# A helical minibinder against YvaF

The binder covers a broad, mostly helical surface of the bacterial HTH-type transcriptional regulator YvaF, where hydrophobic side chains are interspersed with charged and polar ones. Two helices of the 90-residue minibinder lie against it. All structures and binding outcomes here are computed, and none comes from an assay.

Target sequence: MDIRERIVKACRDLAAEQGLQGFTMDELAQRAGVSKRTVYRYFDSKESIIEASLEQFMSEAATRAEDLLAQNKQPAVFIQNGLNYLSSQGQFIINPSTLSDLRLYYPQLWDKIDDFRIKQLRKVLDQIMTTHPTYLQNIDPSILSTVIVAAIQNVLNPTFILENNLTFEETARQLSLILTALFQ

Starting binder: MSEDERENLDLDIRRILMFLFLFWLLDYGLDLGERAKAERARRGEPDTRAQARRDRREFLAAYMGLWRRMARVIEEEQAAYERRKRRRRQ

This is the structural model for those sequences.
């Protein structure tokens, strides 16, 4: 593992254990097995290391998702791989305290997570629209994808689901039926 | 589009929605974290590392439970689809 990767891994481990505000650059350097000067050779700030940690996590998640979709795997395998990934690599982000710290102290990094989620959703939708040419042919693809993204963001949403006394399973089922109808 | 093709597309969309839900659960975790902080502030209680670890453990357990329920539902629907498809070929 190269030095840059050791620094990023140390950041994720410390964030999972102590939160984003709970460690210093000295502790980070010590965990990575390098000097503080070496850390600064690769990164300007604690924020830039956190950013690199998030970008690495999101890139790995996107690559895994693309591989699973390309392999046309059974739903159970797809879900199990997601669970395995989150339990091994996602602990630093699947943490209410970490998420609230991120929004409060690093709001520009939170915006990057949000942008990444939208970008991945659009990528998947573009693939579906390419492989199912019977969708609405007189509609600009950018308009269609924007409508679908908005629908997913607002319907497949914990606040919406809870306020309407739905379950995630029923919500996903009905949303899927709606989206499928667009590809007549 | 044939009934088989439409049903297969529906299953693929559900698979994609379930995966993408991982990213949207961050909003749920954020909401829980912010509400927990506000409640402790209202009662004059400090945020502690022990409380944060407990909240994370509870959230992760609920999250994994949800995913396991969804996995079972999807497996059952996929199996039912394969049985219907096989009978239509016979």
């Amino acid at each position: 593992m190269d030095i840059r990767e050791r620094i990023v891994k140390a950041c994720r481990d410390l964030a999972a254990e102590q939160g984003l505000q709970g460690f210093t650059m000295d502790e980070l350097a010590q965990r990575a097995g390098v000097s503080k000067r070496t850390v600064y050779r690769y990164f300007d700030s604690k924020e830039s290391i956190i950013e690199a940690s998030l970008e690495q996590f999101m890139s790995e998640a996107a690559t895994r998702a693309e591989d699973l979709l390309a392999q046309n795997k059974q739903p159970a395998v797809f879900i199990q791989n997601g669970l395995n990934y989150l339990s091994s690599q996602g602990q630093f982000i699947i943490n209410p305290s970490t998420l609230s710290d991120l929004r409060l102290y690093y709001p520009q990094l939170w915006d990057k997570i949000d942008d990444f989620r939208i970008k991945q959703l659009r990528k998947v939708l573009d693939q579906i629209m390419t492989t199912h040419p019977t969708y609405l042919q007189n509609i600009d693809p950018s308009i269609l994808s924007t409508v679908i993204v908005a629908a997913i963001q607002n319907v497949l949403n914990p606040t919406f689901i809870l306020e309407n006394n739905l379950t995630f399973e029923e919500t996903a089922r009905q949303l899927s039926l709606i989206l499928t109808a667009l590809f007549q | 589009m044939s009934e088989d093709e439409r049903e297969n597309l529906d299953l693929d969309i559900r698979r994609i929605l379930m995966f993408l839900f991982l990213f949207w659960l961050l909003d749920y975790g954020l909401d829980l974290g912010e509400r927990a902080k506000a409640e402790r502030a209202r009662r004059g209680e400090p945020d502690t590392r022990a409380q944060a670890r407990r909240d994370r453990r509870e959230f992760l357990a609920a999250y994994m439970g949800l995913w396991r329920r969804m996995a079972r539902v999807i497996e059952e629907e996929q199996a039912a689809y394969e049985r219907r498809k096989r009978r239509r070929r016979q």

Mutations always refer to the binder. Each variant is built on and compared with the reference, the best design so far.

## Along the binder's first helix

L32Y is predicted to be neutral. The leucine only grazes target P96, whereas the larger tyrosine rests against it. The added contact brings no evident benefit, and the starting design remains the reference.

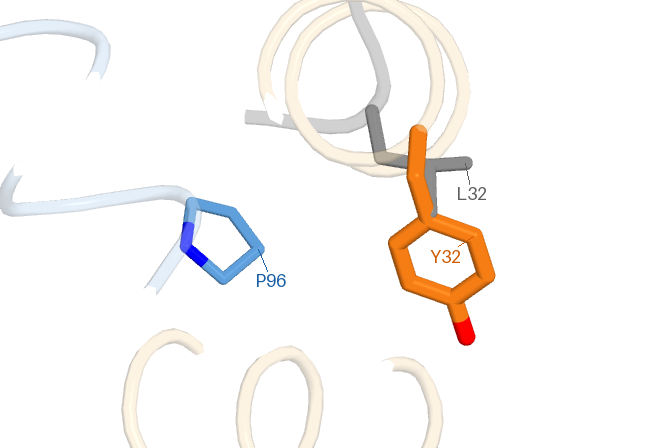
L32Y beside target P96, with the old side chain gray, the new one orange and the target blue. These views use one predicted model apiece and draw its polar contacts as dashes; the description keeps to bonds found in a majority of the models.

Together, D10R, R15A, F23M and Q90R leave predicted affinity about the same. Binder position 10 trades hydrogen bonds to target S176 for packing on L177. Alanine 15 keeps target P75 but gives up F78 and a hydrogen bond to the K73 backbone. Methionine 23 holds target R117 while losing A61 and F116, and position 90 makes no lasting contact either way. These changes may be individually minor or may cancel, and none is kept.

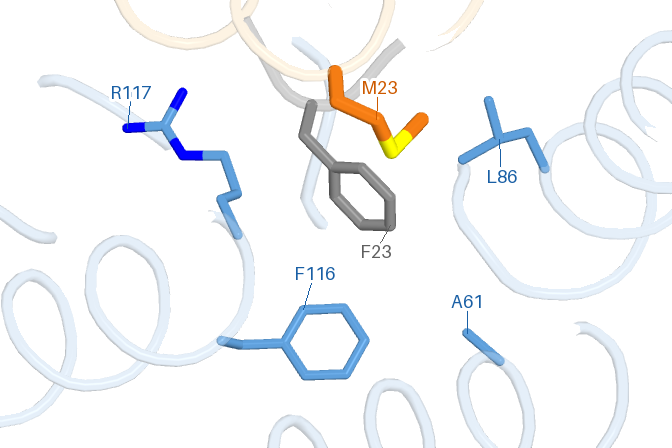
F23M with target A61, L86, F116 and R117.

With G33Y, predicted affinity increases greatly. Glycine only brushes target P96 and S100, while tyrosine packs against P96. Aromatic rings pair well with proline, and replacing glycine usually steadies a helix, so both effects may contribute. The binder also shifts, bringing its I13 onto target I128 and its R14 onto target L177 and T180, so the benefit need not be purely local. This variant becomes the reference.

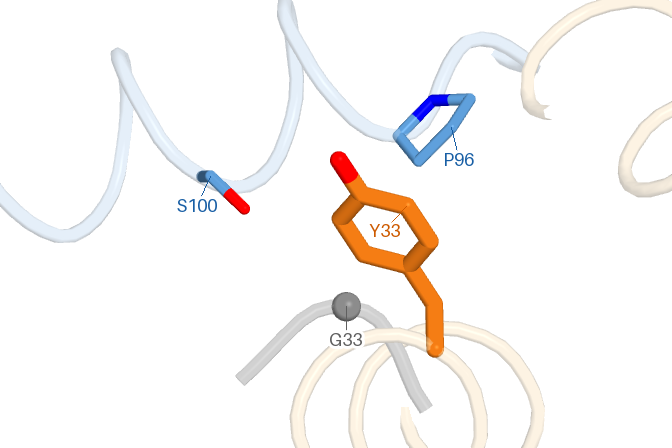
G33Y near target P96 and S100, with the old binder laid onto the new pose.

## The face of the binder's second helix

L66S is predicted to be beneficial. Leucine lies against target F168, whereas serine forms a hydrogen bond with the neighboring E169. A small hydroxyl group plausibly suits this acidic edge better than a branched hydrocarbon does. Contacts also adjust along the first helix, where binder L17 gains target S176. The mutation is carried forward.

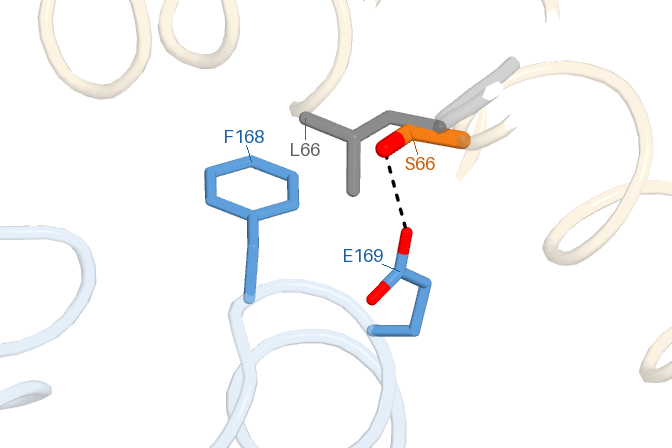
L66S with target F168 and E169.

L60R leaves predicted affinity essentially unchanged. Leucine touches target I94. Arginine keeps that contact and hydrogen-bonds to the backbones of target A16, Q91 and I94, as well as to the Q91 side chain. The cost of desolvating and ordering an arginine may offset these bonds, as may losses elsewhere, including the bond from binder D10 to target Q184. The reference keeps leucine.

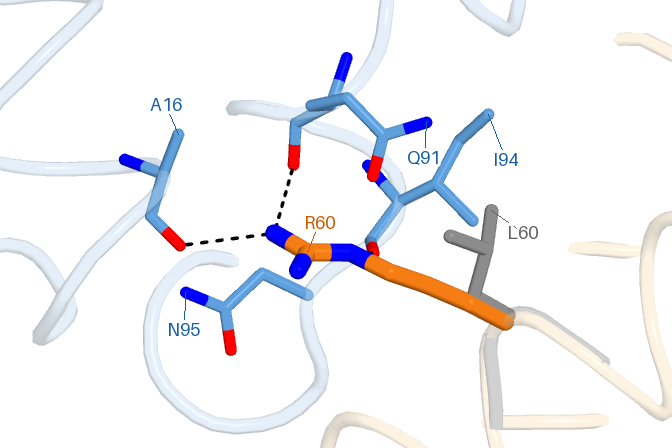
L60R among target A16, Q91, I94 and N95.

W67A is predicted to be helpful. Tryptophan presses on target G82, L83 and L86, while alanine hardly reaches L83, so local packing does not explain the gain. The bulky ring may hinder the seating of the second helix, since without it binder R56 reaches target P96 and binder L60 reaches target Q91. W67A joins G33Y and L66S in the reference.

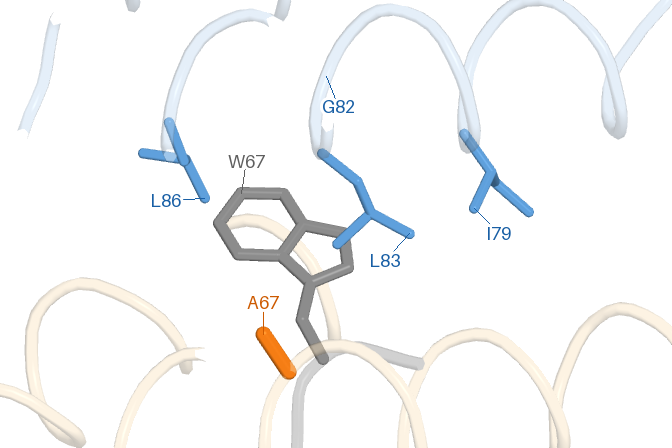
W67A facing target I79, G82, L83 and L86.

Tried again on this background, L60R is predicted to be deleterious. Arginine makes the same hydrogen bonds as before, but the leucine it replaces now contacts both Q91 and I94 of the target, perhaps leaving less to gain. Binder M18 and F21 also lose target S176, and binder F59 loses target N95. The same local bonds can thus accompany different outcomes, and the mutation is not kept.

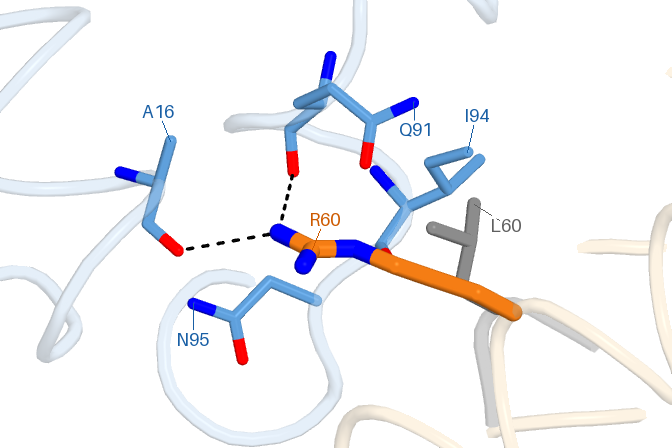
L60R with target A16, Q91, I94 and N95.

## The target's C-terminal half and adjoining surface

D10A is predicted to be harmless. Aspartate sits against target T180 and hydrogen-bonds to Q184, and alanine only skims both. That bond, at the very end of the target chain, seems to add little, perhaps because water competes for it. The reference is unchanged.

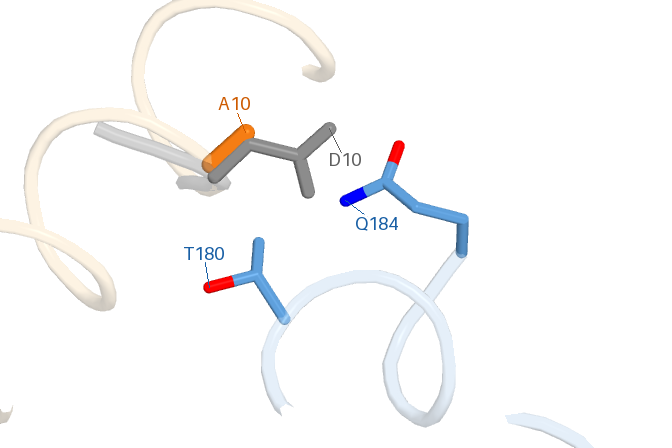
D10A beside target T180 and Q184.

When D12Q, I13W, S66H and A71W are combined, predicted affinity decreases sharply. Isoleucine 13 fits against target I128, T180 and F183, and tryptophan extends to L125, I148, S176 and L179 as well. Tryptophan 71 likewise spreads beyond target I79 to A76, Q80 and L83. Histidine 66 loses target E169, while glutamine 12 gains only glancing contact with target I128 and H132.

The binder shifts, suggesting that the large rings displace it instead of filling empty space. No single mutation can be blamed, and all are dropped.

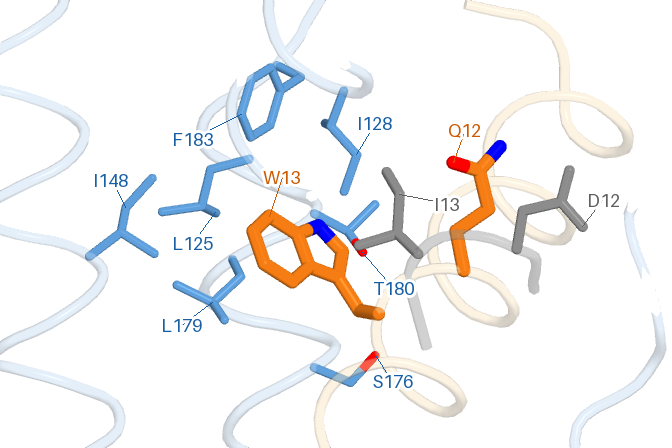
I13W and D12Q with target L125, I128, I148, S176, L179, T180 and F183.

The set F19L, F21L, F23E and Y63W is predicted to be very harmful. In the reference, binder F19 meets target A65, binder F21 nestles among target I152, L156, A172, L175 and S176, binder F23 lies on target F116 and R117, and binder Y63 covers target I94. The variant cannot be placed reliably, so its contacts are unknown. Removing several central rings while adding charge and bulk may spoil the hydrophobic fit, but the effects cannot be separated. The reference stands.

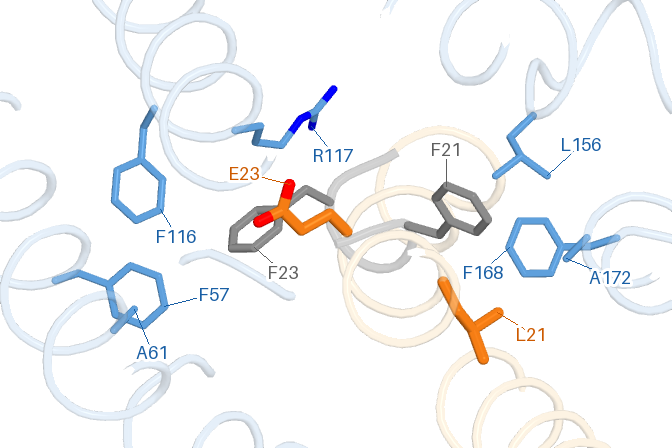
F21L and F23E with target F57, A61, F116, R117, L156, F168 and A172.

Predicted affinity decreases with W24E. Tryptophan spans target R117 and I152. Glutamate forms a salt bridge with R117, but also lies among the target's nonpolar I152, L156 and F168. The ion pair probably fails to repay the cost of removing the ring and partly burying a charge, and tryptophan stays.

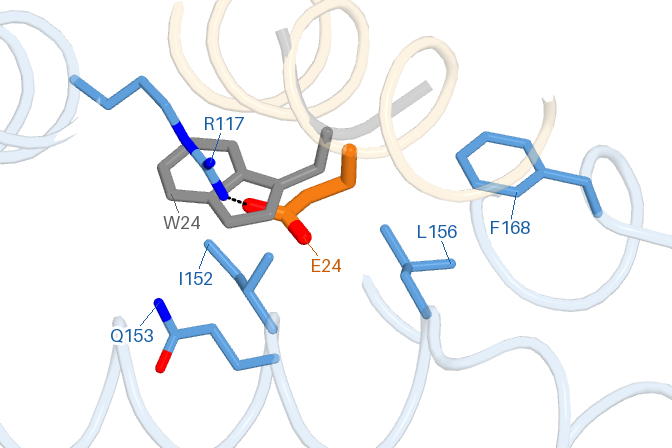
W24E with target R117, I152, Q153, L156 and F168.

## The flanks of the interface and the center between them

D12W, R15A, D31E and L60R are jointly predicted to be beneficial. Aspartate 12 has no stable partner, whereas tryptophan covers target L69, K73, Q74, P75 and F78. Alanine 15 keeps target P75 and exchanges L68 for I79, and glutamate 31 touches target P158 as aspartate does. Arginine 60 again adds hydrogen bonds to target A16, Q91 and I94.

Shortening residue 15 may make room for the tryptophan one helical turn away, but this variant does not isolate any mutation's share. All four enter the reference.

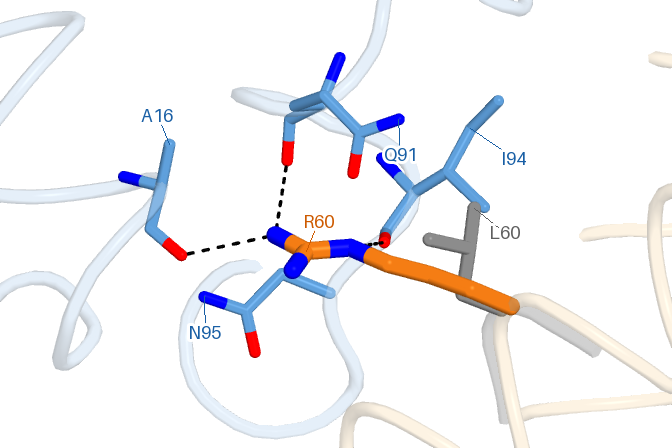
L60R alongside target A16, Q91, I94 and N95.

F21M is predicted to be neutral. Methionine loses target I152 but preserves the ring's contacts with L156, A172, L175 and S176. A flexible hydrophobic chain apparently serves this pocket about as well as an aromatic one. The reference retains phenylalanine.

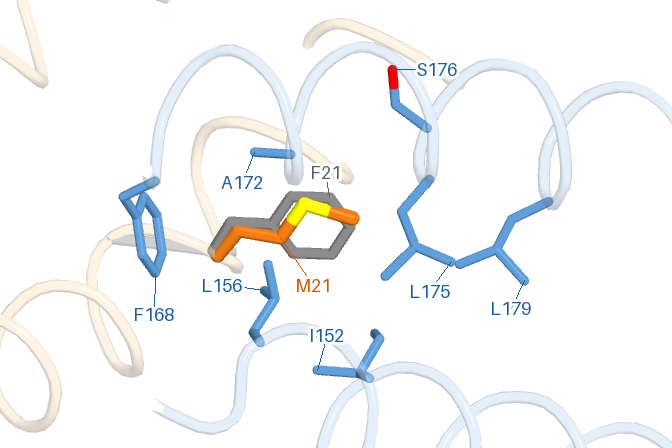
F21M among target I152, L156, F168, A172, L175, S176 and L179.

R68E makes no appreciable difference to predicted affinity. Arginine only skirts target L83 and S87, and glutamate skirts L83 alone. So marginal a position probably tolerates either charge, and the mutation is not adopted.

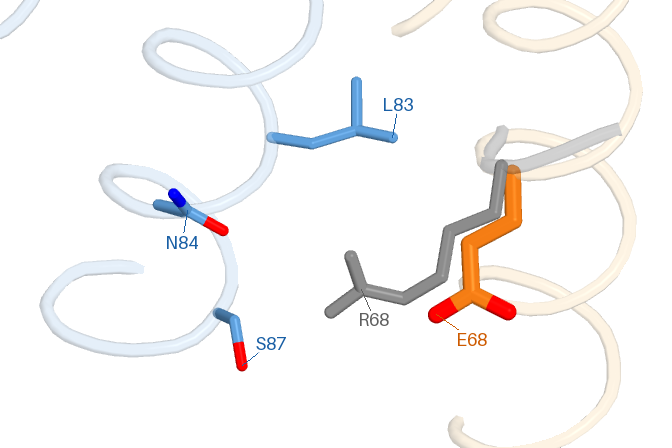
R68E near target L83, N84 and S87.

W12E is predicted to be harmless. Glutamate gives up the tryptophan's broad patch around target P75 and touches target L68 instead. Nearby adjustments may compensate, as binder A15 gains target F78 and binder I16 gains target L68. The result argues against crediting the earlier joint gain to tryptophan packing alone. The reference keeps W12.

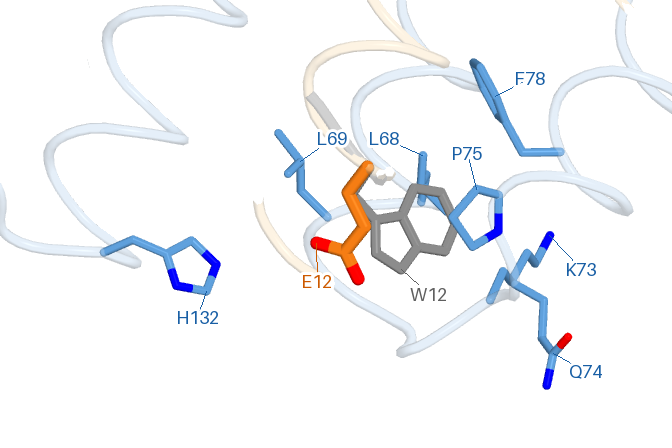
W12E with target L68, L69, K73, Q74, P75, F78 and H132.

## The interface as a whole

The best design carries D12W, R15A, D31E, G33Y, L60R, L66S and W67A. Its predicted affinity is far higher than that of the start, and its interface is modelled with confidence.

Best binder: MSEDERENLDLWIRAILMFLFLFWLLDYGLELYERAKAERARRGEPDTRAQARRDRREFRAAYMGSARRMARVIEEEQAAYERRKRRRRQ

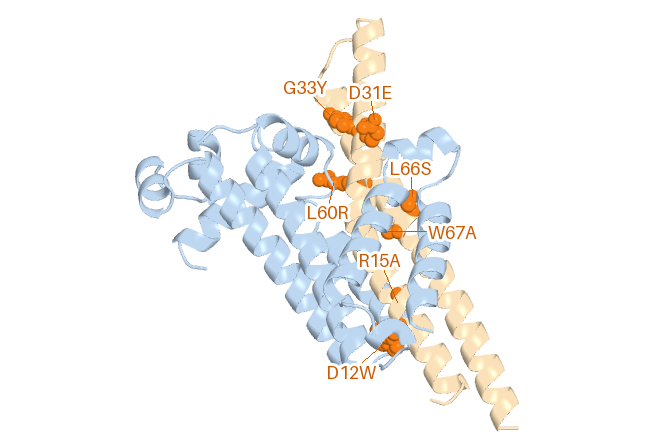
The whole final complex, with the target pale blue, the binder pale orange and side chains that differ from the start as orange spheres.

The predictions favor a hydrophobic face on the binder's first helix, with I13, F19, F21, F23 and W24 at its core. Position 24 prefers tryptophan to glutamate beside target I152 and L156, while position 21 accepts phenylalanine or methionine. Support for positions 13, 19 and 23 comes only from contacts and combined mutations. Beside this face, binder D27 forms a salt bridge with target R117, though its contribution is untested.

The clearest predicted gains come from tyrosine at binder position 33 against target P96, a small polar side chain at 66 beside target E169, and a small one at 67 facing target L83. Binder positions 10, 12, 32 and 68 tolerate the single mutations tried. Arginine at 60 depends on context: alone it is predicted to be neutral or harmful, yet it belongs to a favorable combination.

The predictions argue against placing a charge in the hydrophobic center, removing several of its aromatic rings together, or adding bulky rings at several already packed positions. On this surface, a side chain's fit appears to matter more than how much of the target it touches.